# A nanobody against a bacterial FCD domain

A tyrosine projects from a helix of the target, a bacterial FCD domain-containing protein, with a greasy patch on one side and polar side chains on the other. The binder, a nanobody, lies across it. All structures and binding effects here are computed, and none has been measured.

Target: MCIKTYNQLMQRQESFLRKHYLFEMLIFEIYNTLQSFSPSSLNTVELFSELSPFLKARISFIMHSQTDASDLFKTHEEIIKYVADLLADKIFSIHVKNGGYYYEQVEK

Starting nanobody: QVQLQESGGGLVQPGGSLRLSCAASGSVLVVLINGWYRQAPGKQREQVATIKLFGGTRYADSVKGRFTISRDNAKNTVYLQMNSLKPEDTAVYYCNAIYLAPSFRVGESWGQGTQVTVSS

Backbone model:
């Protein structure tokens, strides 16, 4: 997959999450969860389990009812991974190791 | 950029109460003030209380039952009500936020801190 096609997919994934009012909510909830469990590591299954019942239900509904979802996300874990990877890329204190995510404050 | 301003700190006697406020300002699309942390002299910064977007809260064991975190969404302000204060609560208290902004897309911010001193 070339960089241009990858960026197009990521933009479509973001637009899909925004269309369903999930993008900001997942960013905020996953960030909060990672900080709350700091410095413990959580994988995508654990991150999903820590979401509010509203967000879990919303994701499950979208994955079962939206025809365009399967082109962008194969499972709800891929939605969590998308958001967690974005956070790790953008937030200096969020790290990825062995498929787990964790918050650790690094000075400067 | 988001600027966080803590207020409400001060000197209080053991058993007293204080209410901390954290307000966000700046040119951003959305911001969530996540919670409160504290740092005592010679110690690492520790989590005190957090509040999720939908109202779920978490507390450090040392403050559970004495401290209450709340959010006023209309004012984009988060509060920490601190009751039954003890000398070991003495610290600089910081609030923390995550935000979405066009220039940064996603970022985190920390306040400058407010001093809480519990002393007779």
């Amino acid at each position: 997959m070339c960089i241009k096609t990858y960026n197009q997919l990521m933009q479509r994934q973001e637009s899909f999450l925004r269309k369903h009012y999930l993008f900001e909510m997942l960013i905020f909830e996953i960030y909060n969860t990672l900080q709350s469990f700091s410095p413990s590591s959580l994988n995508t299954v654990e991150l999903f389990s820590e979401l509010s019942p509203f967000l879990k239900a919303r994701i499950s509904f979208i994955m079962h009812s939206q025809t365009d979802a399967s082109d962008l996300f194969k499972t709800h874990e891929e939605i969590i991974k998308y958001v967690a990877d974005l956070l790790a890329d953008k937030i200096f204190s969020i790290h990825v190791k062995n498929g787990g995510y964790y918050y650790e404050q690094v000075e400067k | 950029q988001v600027q966080l301003q803590e207020s409400g700190g001060g000197l209080v006697q053991p058993g007293g109460s204080l209410r901390l406020s954290c307000a966000a300002s700046g040119s951003v699309l959305v911001v969530l003030i996540n919670g409160w942390y504290r740092q005592a002299p010679g110690k690492q910064r520790e989590q005190v209380a957090t509040i999720k977007l939908f109202g779920g809260t978490r507390y450090a064991d040392s403050v559970k039952g004495r401290f209450t975190i709340s959010r006023d969404n209309a004012k984009n302000t988060v509060y920490l009500q601190m009751n039954s204060l003890k000398p070991e609560d003495t610290a600089v208290y910081y609030c923390n936020a995550i935000y979405l902004a066009p220039s940064f897309r996603v970022g985190e911010s920390w306040g400058q801190g407010t001093q809480v001193t519990v002393s007779s």

Numbering is sequential along each chain rather than by an antibody scheme. The tyrosine is the target's Y31. Every replacement is made in the binder and compared with the reference, the best design so far.

## The central helix

Round 1. In CDR3, binder I98 rests on target I27, F28 and Y31, and binder L100 on target E24. What does I98V/L100I do?

Prediction: Binding is expected to be stronger, and this becomes the reference. V98 gives up target I27, while I100 keeps E24 and adds I27 and F28. The pair probably fits the helix's greasy face better, though neither replacement can be credited alone.

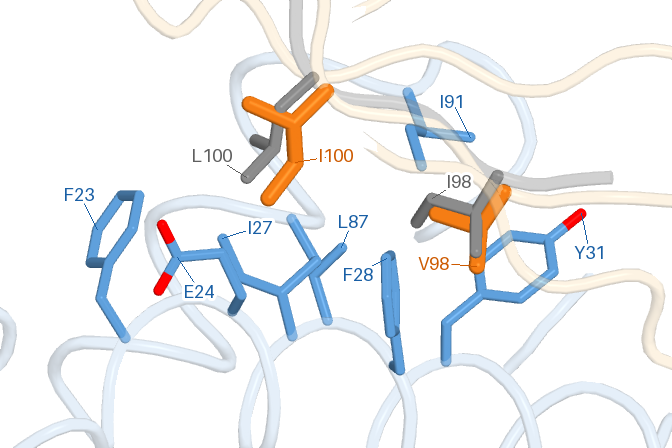
I98V/L100I beside target E24, I27, F28 and Y31, with old side chains gray, new ones orange and target residues blue. Here and below, any dashes link polar atoms that lie close in one sampled model; only those that persist from model to model count as bonds in the text.

Round 2. Binder N34, in CDR1, lies against target Y31 and hydrogen-bonds to N32. How does N34L fare?

Prediction: It is expected to be a much weaker binder and is dropped. No reliable bound arrangement emerges. Leucine is similar in size, but its side chain cannot hydrogen-bond, which likely matters here.

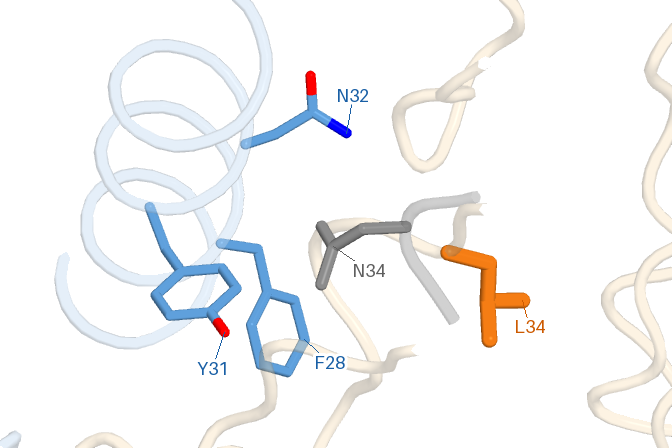
N34L, laid onto the reference pose, near target F28, Y31 and N32.

Round 3. Binder K52, in CDR2, hydrogen-bonds to the backbone of target E50. What happens when it changes along with N34, in N34M/K52Q?

Prediction: The pair is predicted to destabilize the complex severely and is discarded. The binder's placement is again uncertain. Methionine, like leucine, lacks asparagine's amide, which could be explanation enough; the effect of K52Q is unknown.

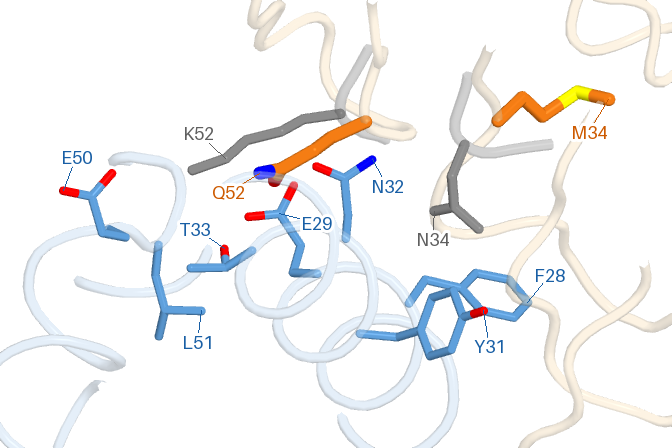
N34M/K52Q, laid onto the reference pose, near target Y31, N32 and E50.

## CDR3 and the neighboring surfaces

Round 4. Binder F104 leans on target R18. What is the effect of F104L?

Prediction: The replacement is predicted to be harmless but no help, so F104 stays. Leucine meets target E14 and F23 instead, suggesting that this edge accepts different hydrophobic shapes.

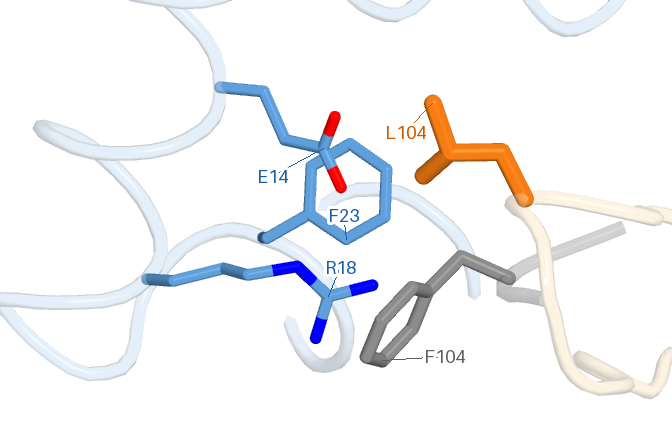
F104L among target E14, R18 and F23.

Round 5. Binder V106 touches target I27, K90 and I91. What follows from V106P?

Prediction: It is expected to enhance affinity and joins the reference. Proline keeps target I27 and K90 and trades I91 for L86 and L87. Its compact ring probably suits this hydrophobic hollow and may stiffen the loop, outweighing the closer approach of binder R105 to the like-charged target K90.

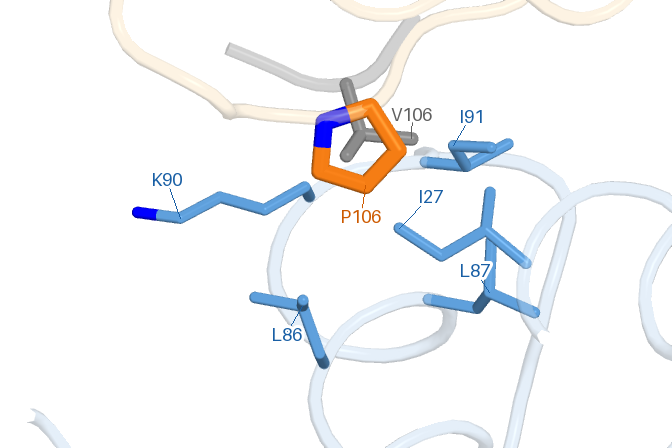
V106P among target I27, L86, L87, K90 and I91.

Round 6. Binder E108 hydrogen-bonds to target Y31, S93 and Y103 and brushes I91. How does E108T compare?

Prediction: Predicted binding is far weaker, so E108 remains. Threonine still touches target Y31 and I91 but makes none of those bonds, probably because it is too short. Binder N34 and Y37 also lose their bonds to target N32 and Q35, and a new salt bridge from binder K52 to target E29 does not compensate.

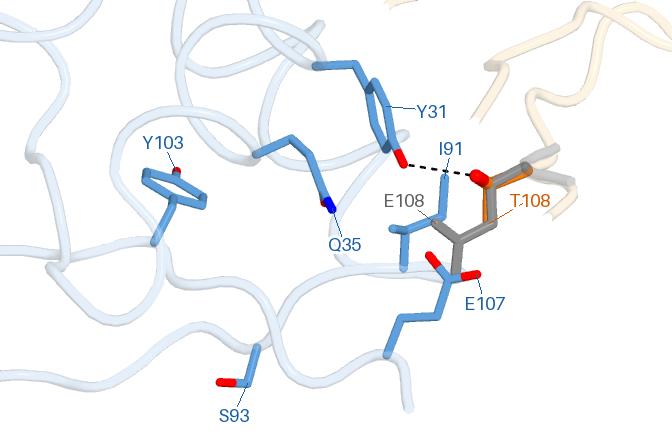
E108T near target Y31, I91, S93 and Y103.

## The loops over the helical face

Round 7. In CDR1, binder L29 has no lasting target contact, while V30 sits against target E24 and F28. What does L29H/V30A do?

Prediction: The pair is predicted to be very harmful and is set aside. It yields no dependable pose. Shrinking valine plausibly uncovers target F28, but the histidine may contribute too.

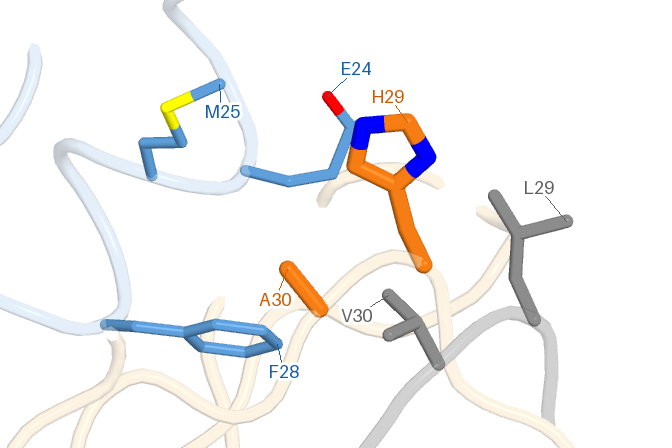
L29H/V30A, laid onto the reference pose, near target E24, M25 and F28.

Round 8. Binder I100 covers target E24, I27 and F28; binder R105 forms a salt bridge with target E14 and lies against K90. What comes of I100F/R105M?

Prediction: Affinity is expected to fall sharply, and the reference stands. F100 adds target F23, while M105 keeps K90 but loses the salt bridge. The missing charge, crowding by the ring, or both could be responsible.

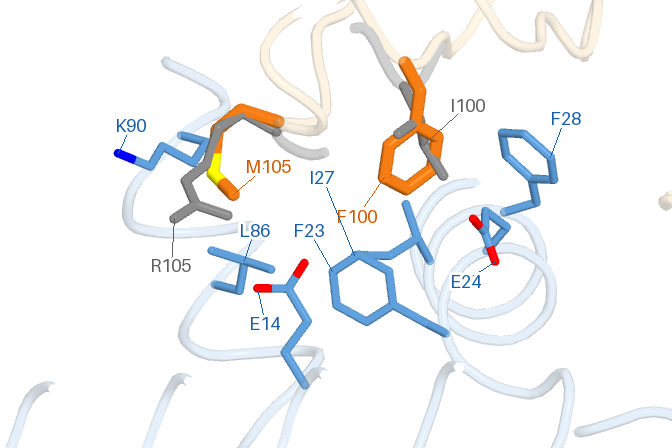
I100F/R105M near target E14, F23, I27, F28 and K90.

Round 9. Binder G107 only grazes target I91. How does G107A fare?

Prediction: Predicted binding is essentially unchanged, and glycine is kept. Alanine also just skims I91, so its methyl group seems to add little. Elsewhere, binder F104 gains target F23 and binder F54 loses target E29.

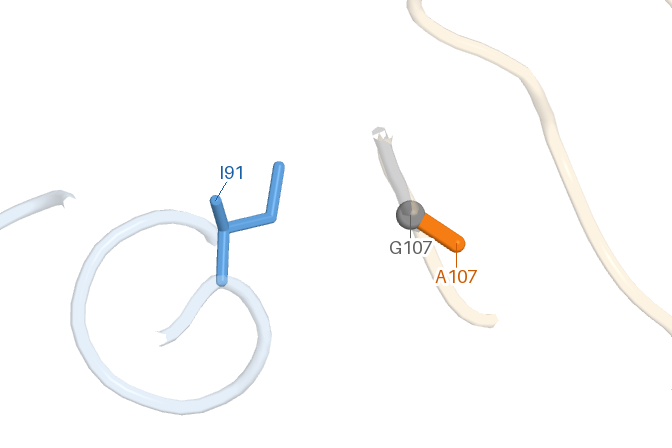
G107A beside target I91.

Round 10. Binder F104 still rests on target R18. What is the effect of F104D?

Prediction: This is expected to be a weaker binder and is not kept. Aspartate forms a salt bridge with R18 but also sits near the negative target E14. Repulsion and lost hydrophobic surface, which leucine would avoid, likely outweigh the gain.

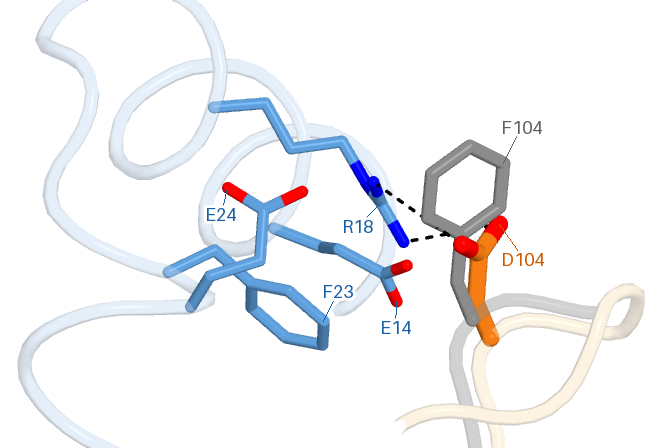
F104D near target E14, R18 and F23.

Round 11. Binder V98 touches target F28 and Y31, with binder I100 on E24, I27 and F28. What happens with V98L/I100Y?

Prediction: The pair is predicted to destabilize the complex greatly and is rejected. L98 adds target I27 and I91, and Y100 keeps the same partners. However, binder N34 loses its bond to target N32, and binder N96 its packing against Y31. The extra bulk may wedge the surfaces apart, with either replacement potentially responsible.

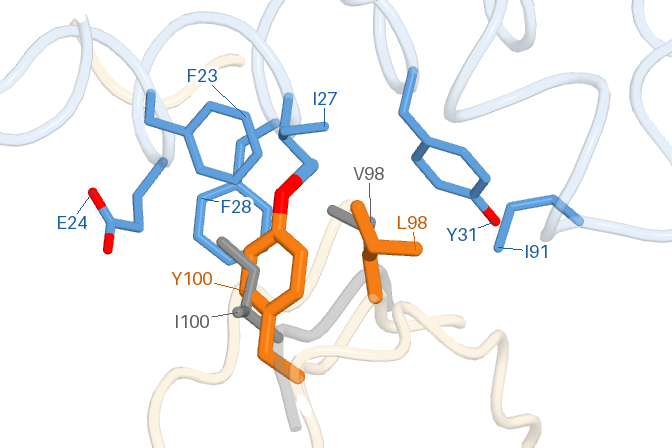
V98L/I100Y near target I27, F28, Y31 and I91.

Round 12. Binder P106 nestles among target I27, L86, L87 and K90. What does P106R do?

Prediction: Predicted binding is much weaker, so proline stays. No trustworthy pose is found. A long, positive side chain probably fits poorly in a greasy hollow bordered by lysine.

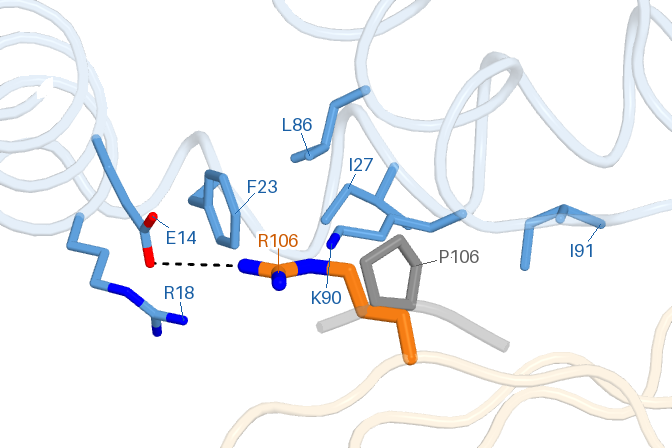
P106R, with target I27, L86, K90 and I91 drawn.

## Around the target's F28

Round 13. Binder L32, in CDR1, lies on target F28. How does L32F compare?

Prediction: Affinity is expected to stay about level, and leucine is retained. Phenylalanine meets the same target ring, so either hydrophobic side chain appears adequate.

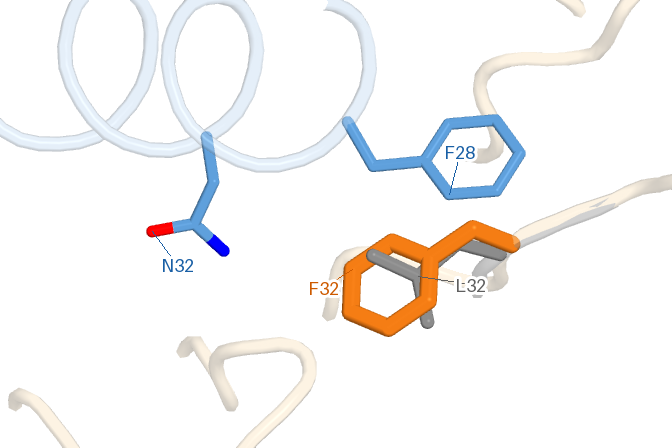
L32F beside target F28 and N32.

Round 14. Binder Y99, in CDR3, makes only glancing contact with target F28. What follows from Y99K?

Prediction: The replacement is predicted to be highly harmful and is dropped. Lysine finds no stable partner on the target. Binder F54 loses target E29, but that was tolerated in round 9, so the contacts do not explain this result.

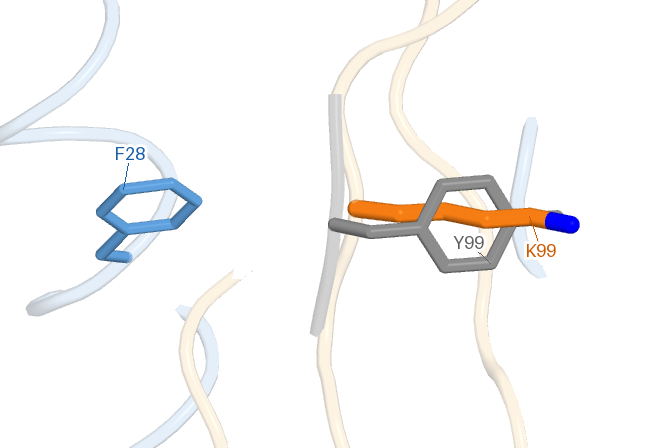
Y99K near target F28.

Round 15. Binder V31, in CDR1, skims target F28, as does binder Y99. What comes of V31Y/Y99T?

Prediction: The expected effect on binding is neutral, and the reference is unchanged. The new tyrosine hardly meets F28, and threonine has no lasting target contact. Position 99 apparently can do without its ring, at least in this pairing, which suggests that lysine itself is the trouble in round 14.

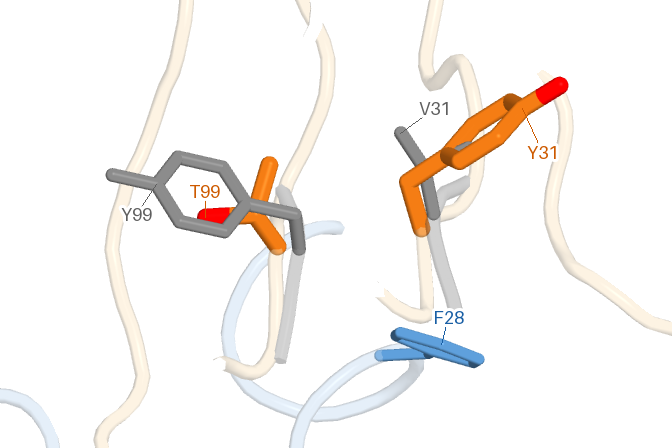
V31Y/Y99T near target F28.

Round 16. Binder L29 has no regular partner on the target. What does L29N do?

Prediction: Predicted binding hardly moves, and the replacement is not adopted. Asparagine also stays clear of the target. This shifts suspicion in round 7 toward V30A, although histidine is never tried alone.

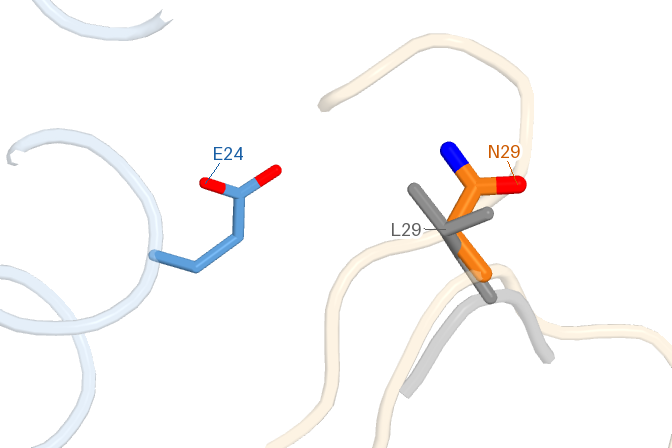
L29N near target E24.

## The whole interface

The best design carries I98V/L100I/V106P. It is expected to be a much stronger binder than the start, and its interface is modelled with confidence.

Final nanobody: QVQLQESGGGLVQPGGSLRLSCAASGSVLVVLINGWYRQAPGKQREQVATIKLFGGTRYADSVKGRFTISRDNAKNTVYLQMNSLKPEDTAVYYCNAVYIAPSFRPGESWGQGTQVTVSS

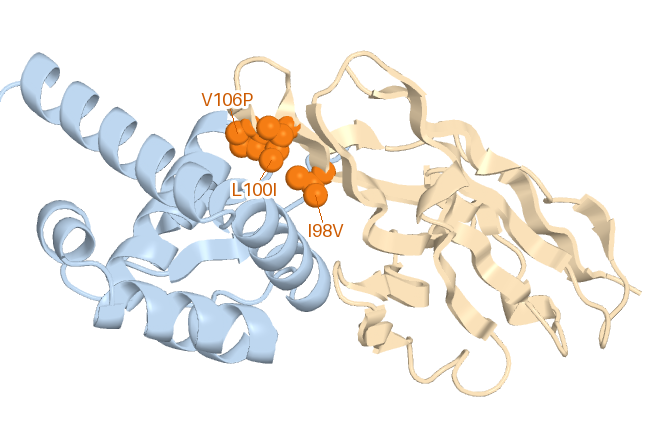
The final complex, with the target pale blue, the binder pale orange and side chains that differ from the start as orange spheres.

The predictions favor close-fitting hydrophobic side chains over target I27 and F28: binder V98 and I100 together, and probably V30. Compact P106 suits the hollow by target L86 and L87. Around target Y31, they favor hydrogen bonding, with an amide at binder 34 for target N32 and a glutamate at binder 108 reaching Y31, S93 and Y103.

Binder R105's salt bridge to target E14 may be worth keeping, though it is never tested alone. Binder Y37 and N96 bond to target Q35, and binder F54 rests on target F54 and L55, but these positions are never varied. Binder positions 29, 31, 32 and 107 tolerate some change, and 104 accepts either hydrophobic residue tried.

The predictions argue against nonpolar side chains at binder 34, threonine at 108, and charged replacements such as Y99K, F104D and P106R. Aromatic rings at 100 are also suspect, although both are tried alongside another replacement.